A tyrosine in the loop just beyond a helix marks the site studied here, on a VOC family protein from Parasphingorhabdus. The binder is an antibody Fv. All structures and binding effects below are computed, and none is an experimental measurement.

Target: MITGLHHVQLAMPEAGEEQAREFYSELLDIPERTKPATLQANGGCWFEKEQVRVHLGIERDFRPAKKAHPAFQASDFHNLMEKLKNAGYRIQSAEPVDHHSRFFVNDPFGNRIEFINAESEF

Starting Fv: VH: QVQLVQSGAEVKKPGASVKVSCKASGYKFKFRRINWVRQAPRQGLEWMGMIIPLFDETRYAQKFKDRVTMTRDTSTSTVYMELSSLRSEDTAVYYCARLFLLSDEPGSDYWGQGTLVTVSS VL: DIVMTQTPLSLSVTPGQPASISCRSSESLKEIAGLTFFYWYLHKPGQPPQLLIYLVSNRASGVPDRFSGSGSGTDFTLKISRVEAEDVGVYYCMQDEDYTPTFGGGTKVEIK

This is the structural model for those sequences.
Amino acid sequence: MITGLHHVQLAMPEAGEEQAREFYSELLDIPERTKPATLQANGGCWFEKEQVRVHLGIERDFRPAKKAHPAFQASDFHNLMEKLKNAGYRIQSAEPVDHHSRFFVNDPFGNRIEFINAESEF
Amino acid sequence: QVQLVQSGAEVKKPGASVKVSCKASGYKFKFRRINWVRQAPRQGLEWMGMIIPLFDETRYAQKFKDRVTMTRDTSTSTVYMELSSLRSEDTAVYYCARLFLLSDEPGSDYWGQGTLVTVSS
Amino acid sequence: DIVMTQTPLSLSVTPGQPASISCRSSESLKEIAGLTFFYWYLHKPGQPPQLLIYLVSNRASGVPDRFSGSGSGTDFTLKISRVEAEDVGVYYCMQDEDYTPTFGGGTKVEIK
């Protein structure tokens, strides 16, 4: 039986690791986890904090998906949105879902990322 | 904690250039855009442009786009605003500013102390 | 290029009386995840501008409760319920929706 979502796998171009660390670790506060030794030759970065697990793999000829994206639940939602805005990321608004506000940003590689307010607006 | 400290007052002749510095401290410099705003005598606040240190990205007000250049040095946490082809109407106090975030103390903006640039023959 | 138009250009107010300042944007300001990026500033000679109201209606730290902001879309208002001598200065509205803030032309408030 499926019991949960273990991690999300995203992709990035070669040599994207520093930009990934700036966005996912420094800006979003998801610490980098050292990859298992058997996987380190593939490059890429893993970011994990409690139940949140985001893996960035290197993909030759990388092109970001226009629609496919992960969605993160966020506490302190408005603070996170302004933090991203003031770092220079474009906030893309969207209609609330089930009384939860949300917005999108593109990560440094153009991956579409959704953030959903963990708290209900209504 | 958060401080923006600007370079000192300058006196310039018409046609010259001026470069004003703004040294930031007390926060992660690369993650916060810096705006430049000026006020000429008996005039309102006028946004000149901004720089996003993370991307080295600038945007300039249309009025200044042909004369202003904004740069940053991440190693010293300093932004610069250079205004060229100075005219007497460029006499003003120039401010750098880091605008409000909800994650900071509520309603806290950070402005430099201002730099008077006087353009006179 | 969002133009912010303030009215009136100046006010002369008897101490203790109310004051009201209007700001109109050339375009309707977006509500992004419930927030409108609209602000009020007070600028006194010899000082940097001071933030009074953030995100339309929230008072900045240390700002007295006689200051209030309201509005949406294109029309925004700053009210001072009882003007005091320390409130003298030039008031500016500002929008920061798309990382290119623009200021209103300012409203000078003086005491009669």

H: and L: mark the binder's heavy and light chains; target residues, such as that tyrosine, Y89, have no prefix. Numbering is sequential along each chain. Each design is made from, and compared with, the best so far, called the reference.

## Design 1

H:I52 rests against G88, and H:L99 grazes N86. What is the expected binding outcome of H:I52N/H:L99T?

Prediction: Probably unchanged binding, so the start remains the reference. H:T99 hydrogen-bonds to N86, while H:N52 only skims N86, A87 and G88. The added bond may offset the looser packing.

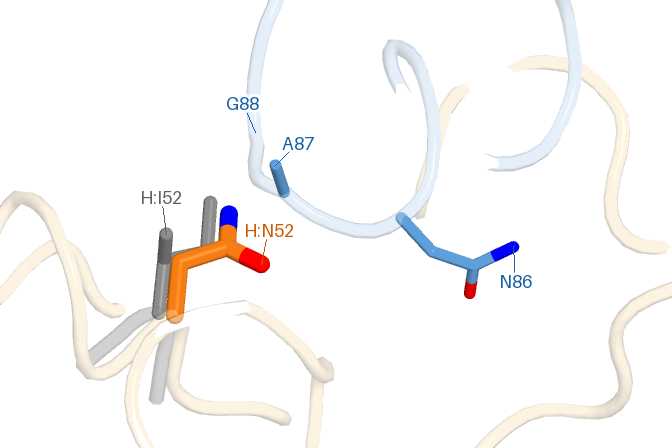
H:I52N beside N86, A87 and G88, with the old side chain gray, the new one orange and target residues blue. In every panel, a dashed line is a polar contact in that particular model; the text follows the consensus of the predictions, so the two can differ.

## Design 2

L:Y99 lies against K85 and R90 and hydrogen-bonds to the Y89 backbone. After L:Y99F, does the Fv bind more or less tightly?

Prediction: Apparently neither; modelled binding looks unchanged, and the reference stays. Phenylalanine lacks the hydroxyl and loses the bond, but its ring contacts K85 and G88. The bond therefore seems dispensable.

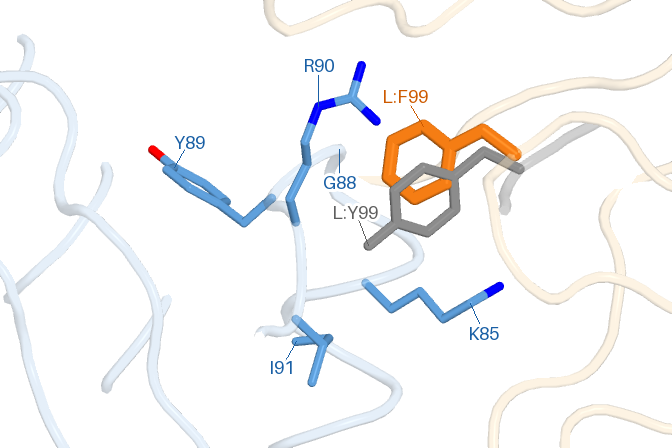
L:Y99F with K85 and the loop from G88 to I91.

## Design 3

H:L54 contacts Y89, while L:Y99 meets K85, R90 and the Y89 backbone. How does H:L54Y/L:Y99R alter the interaction?

Prediction: The computed interaction is greatly diminished, and both mutations are dropped. No reliable pose emerges, so contacts cannot explain this. The larger tyrosine might crowd Y89, or the arginine might be repelled by K85 and R90.

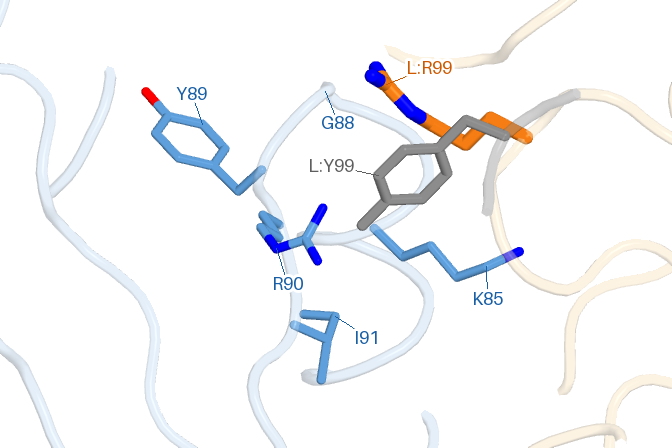
L:Y99R with K85, G88, Y89, R90 and I91.

## Design 4

In CDR-H3, H:L102 leans on H78, N79 and E82, and its backbone hydrogen-bonds to E82. Is H:L102S likely to gain or lose affinity?

Prediction: It is expected to gain affinity and becomes the reference. Serine has no lasting target contact here. Elsewhere, H:K30 and H:F31 settle against E22, while the light chain gives up some packing with E82 and R90. The smaller residue may let the Fv seat differently, though the contacts offer no clear explanation.

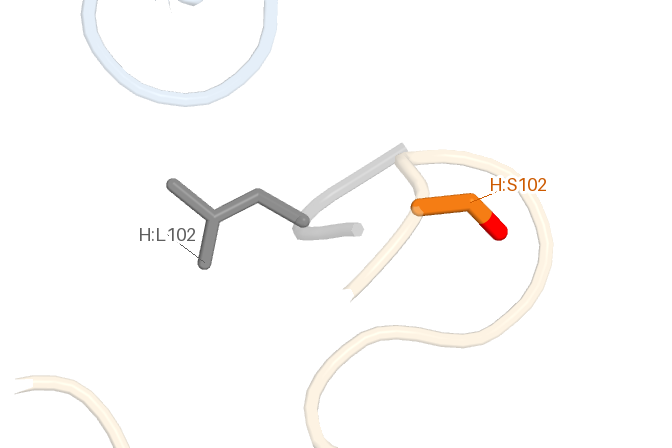
H:L102S, with the old binder laid onto the new pose and no target residue near enough to draw.

## Design 5

In CDR-H1, H:K28 brushes E26, while H:F31 covers E22, E26, L27 and A87 and shares a backbone hydrogen bond with A87. Would H:K28R/H:F31H help or hurt?

Prediction: Hurt, and badly in the model, so the reference stands. H:R28 forms a salt bridge with E26, but H:K30 loses its own. H:H31 hydrogen-bonds to E26 and still touches L27, yet leaves E22 and A87. Losing the hydrophobic phenyl ring is a plausible cause, although neither mutation is tested alone.

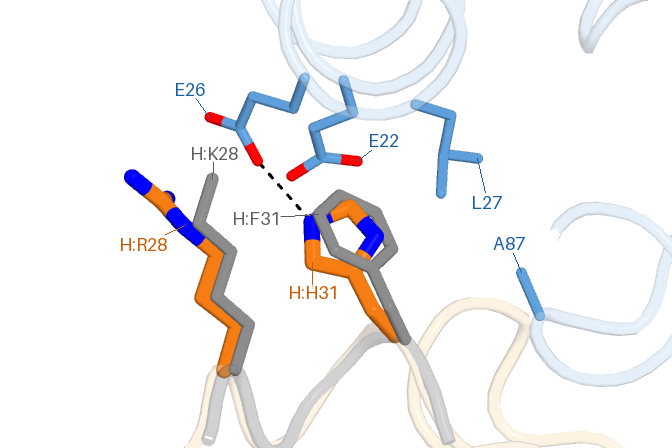
H:K28R/H:F31H with E22, E26, L27 and A87.

## Design 6

H:K30 forms salt bridges with E22 and E26, and H:L101 now scarcely reaches E82. What binding outcome is expected of H:K30R/H:L101M?

Prediction: Probably unchanged binding; neither mutation is kept. Arginine preserves both bridges, and methionine extends along E82, K83 and N86. The extra contact brings no evident benefit in this pairing.

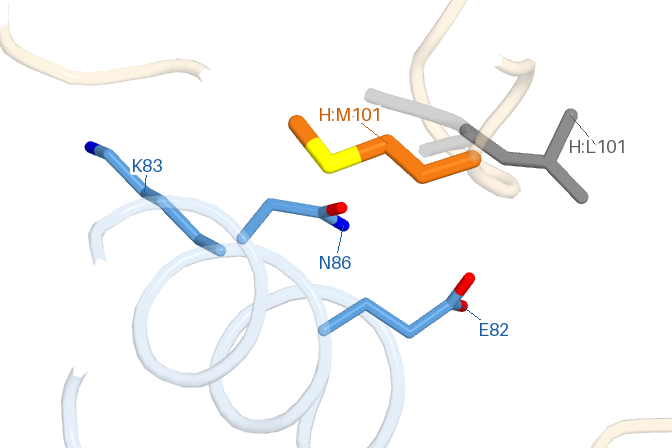
H:L101M beside E82, K83 and N86.

## Design 7

H:T58 in CDR-H2 has no persistent target contact; L:Y99 touches K85 and bonds to the Y89 backbone. After H:T58A/L:Y99F, does the Fv bind more or less tightly?

Prediction: More tightly, as modelled, making this the reference. L:F99 nestles among K85, G88, Y89 and R90, while H:A58 stays off the target. H:K28 takes over the E26 salt bridge from H:K30, and H:F31 leaves A87. Since L:Y99F alone is neutral in Design 2, the gain may reflect an indirect effect of H:T58A or the combination with H:S102.

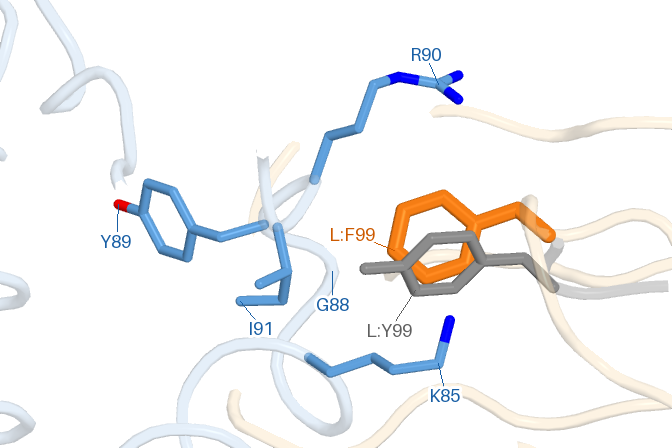
L:Y99F among K85, G88, Y89, R90 and I91.

## Design 8

H:L101 now sits against K85 and N86, while L:P101 in CDR-L3 makes no stable target contact. How does H:L101M/L:P101I alter the interaction?

Prediction: The computed interaction is enhanced, and both mutations join the reference. H:M101 lies along E82, K83 and N86, H:R33 gains a hydrogen bond to N86, and L:I101 remains out of contact. Flexible methionine may suit this helix face, but it makes the same contacts without a gain in Design 6. L:I101 could contribute by reshaping its loop.

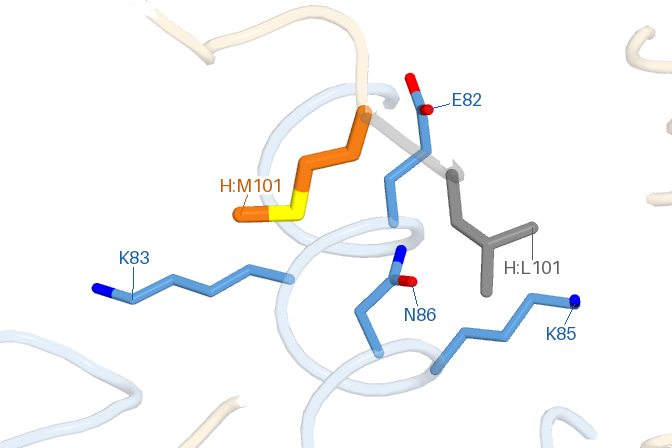
H:L101M with E82, K83, K85 and N86.

## Design 9

H:S102 now hydrogen-bonds to E82 through both backbone and side chain, and L:F99 contacts G88, Y89 and R90. Is H:S102Y/L:F99M likely to gain or lose affinity?

Prediction: It is expected to lose affinity and is set aside. H:Y102 presses on H78, N79 and E82, much as leucine does, and keeps only the backbone bond. L:M99 reaches just G88. Renewed bulk beside the helix, thinner loop coverage or both could be responsible.

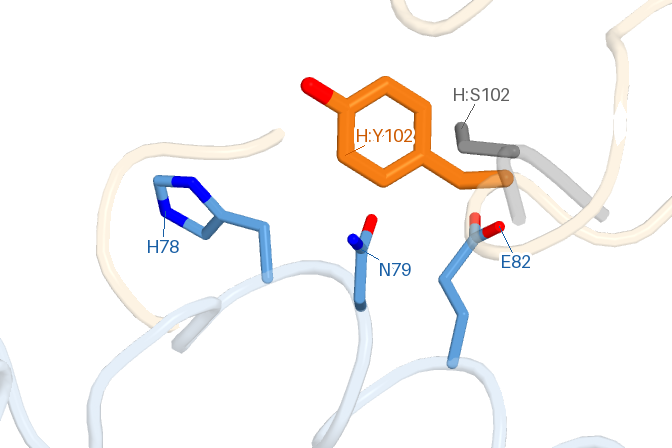
H:S102Y beside H78, N79 and E82.

## Design 10

H:S102 bonds to E82, and L:F37 in CDR-L1 rests on K85. Would H:S102K/L:F37W help or hurt?

Prediction: Neither, really; predicted binding holds, as does the reference. H:K102 retains only the backbone bond, while L:W37 spans M81 and K85 and hydrogen-bonds to E82. The indole's bond may compensate for the one serine supplied.

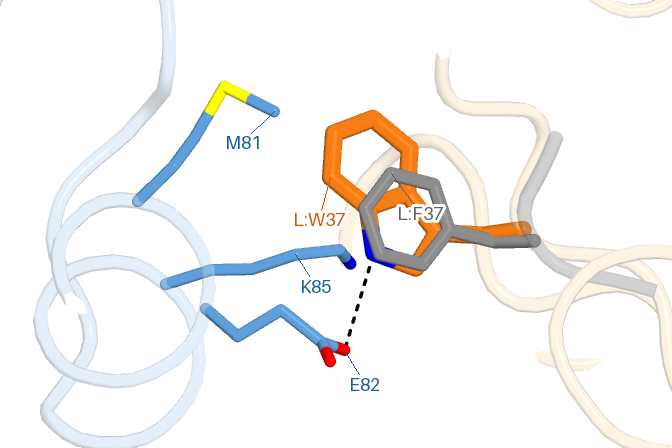
L:F37W with M81, E82 and K85.

## Design 11

H:M101 runs along E82, K83 and N86, and H:S103 contacts N79. What is the expected binding outcome of H:M101E/H:S103G?

Prediction: Probably diminished binding, so the reference is retained. H:E101 hydrogen-bonds to N86 but loses K83, and H:G103 hardly meets N79. A carboxylate beside E82 may be repelled, and glycine may loosen the loop.

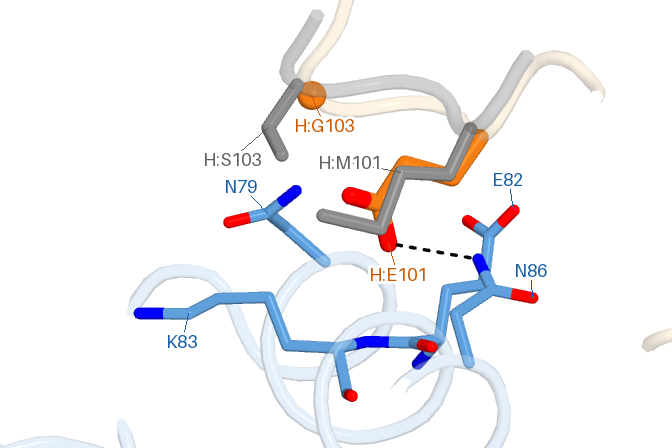
H:M101E/H:S103G with N79, E82, K83 and N86.

## Design 12

L:F99 lies across G88, Y89 and R90. After L:F99N, does the Fv bind more or less tightly?

Prediction: Apparently neither; computed binding is similar, and the reference keeps phenylalanine. Asparagine makes only glancing contact with K85, G88 and Y89. The ring thus seems inessential, perhaps because added packing of H:K28 with E26 and L:I32 with S93 compensates.

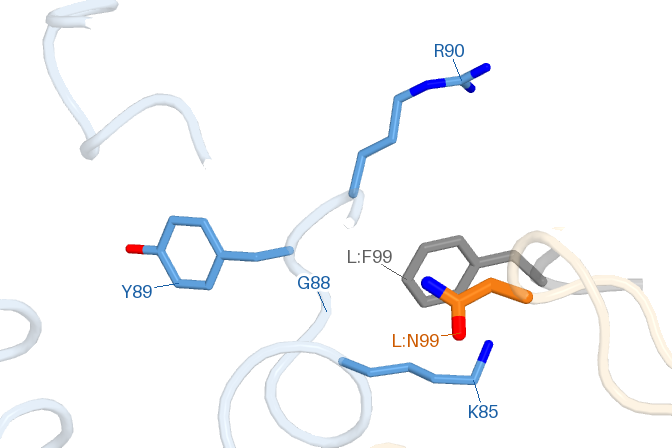
L:F99N with K85, G88, Y89 and R90.

## Design 13

H:F55 in CDR-H2 covers G88 and Y89. How does H:F55Q alter the interaction?

Prediction: The modelled interaction is diminished, so phenylalanine stays. Glutamine still touches G88 and hydrogen-bonds to its backbone, but loses Y89. Glycine leaves a flat surface open to a ring, and a polar bond probably cannot repay the lost aromatic packing.

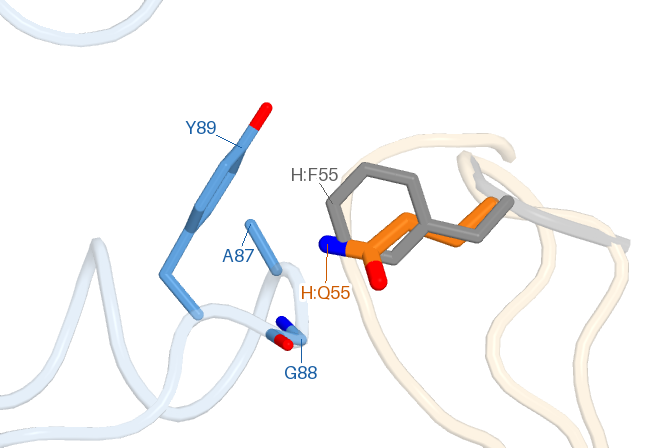
H:F55Q beside A87, G88 and Y89.

## Design 14

H:L54 touches E22 and Y89, while H:M101 contacts E82, K83 and N86. Is H:L54K/H:M101R likely to gain or lose affinity?

Prediction: A large loss is expected, and neither mutation carries forward. H:K54 forms a salt bridge with E22 and keeps Y89; H:R101 keeps E82 and K83 but loses N86. Both put charges where nonpolar side chains sat, and stripping water from them may cost more than the bridge returns.

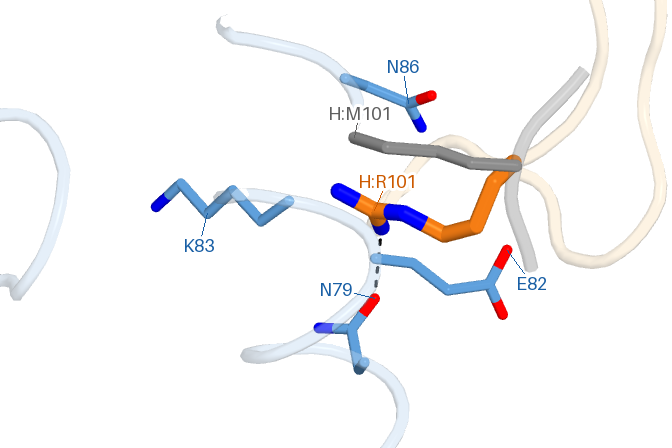
H:M101R with N79, E82, K83 and N86.

## Design 15

H:L54 in CDR-H2 sits against E22 and Y89. Would H:L54R alone help or hurt?

Prediction: Hurt, by a wide computed margin, so leucine remains. Arginine pairs with E22 but abandons Y89. Every design replacing this leucine, whether with tyrosine, lysine or arginine, fares far worse. That suggests a need for a compact nonpolar side chain, though only this design isolates the position.

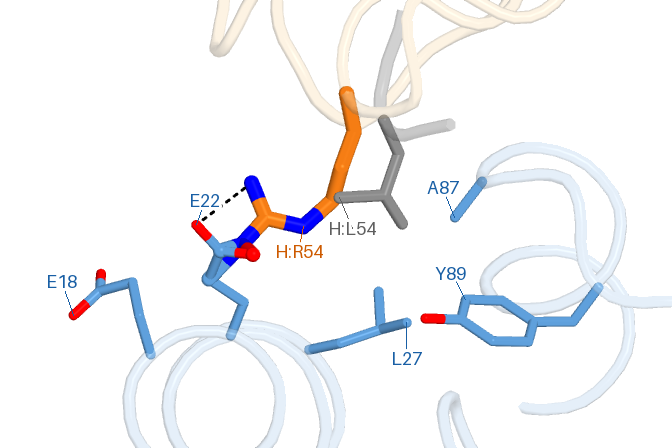
H:L54R with E18, E22, L27, A87 and Y89.

## What the target wants

The best overall is Design 8, which carries H:T58A/H:L101M/H:L102S/L:Y99F/L:P101I and is predicted to bind far better than the start.

Final Fv: VH: QVQLVQSGAEVKKPGASVKVSCKASGYKFKFRRINWVRQAPRQGLEWMGMIIPLFDEARYAQKFKDRVTMTRDTSTSTVYMELSSLRSEDTAVYYCARLFMSSDEPGSDYWGQGTLVTVSS VL: DIVMTQTPLSLSVTPGQPASISCRSSESLKEIAGLTFFYWYLHKPGQPPQLLIYLVSNRASGVPDRFSGSGSGTDFTLKISRVEAEDVGVYYCMQDEDFTITFGGGTKVEIK

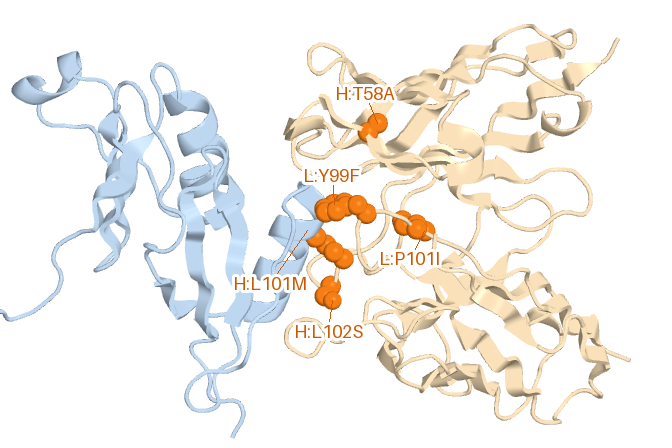
The final complex, with the target pale blue, the binder pale orange and side chains that differ from the start as orange spheres.

The predictions favor nonpolar cover for the G88–Y89 loop, with compact H:L54 and aromatic H:F55, and a small polar H:S102 beside E82. Single mutations support these choices. Paired mutations point more tentatively to H:F31 over L27 and a flexible, uncharged H:M101 along E82, K83 and N86.

In the final model, L:I32, L:A33 and L:L35 gather around M81, and salt bridges join H:K28 to E26, H:K30 to E22, L:D96 to K85 and L:D98 to R90. Their individual worth is untested. L:F99 is comparatively tolerant of change.

The predictions disfavor charge or extra bulk in place of H:L54, charge in place of H:M101, polar replacements for H:F31 or H:F55, and large hydrophobic residues in place of H:S102. On this surface, a new hydrogen bond or salt bridge is often a poor predicted trade for nonpolar packing.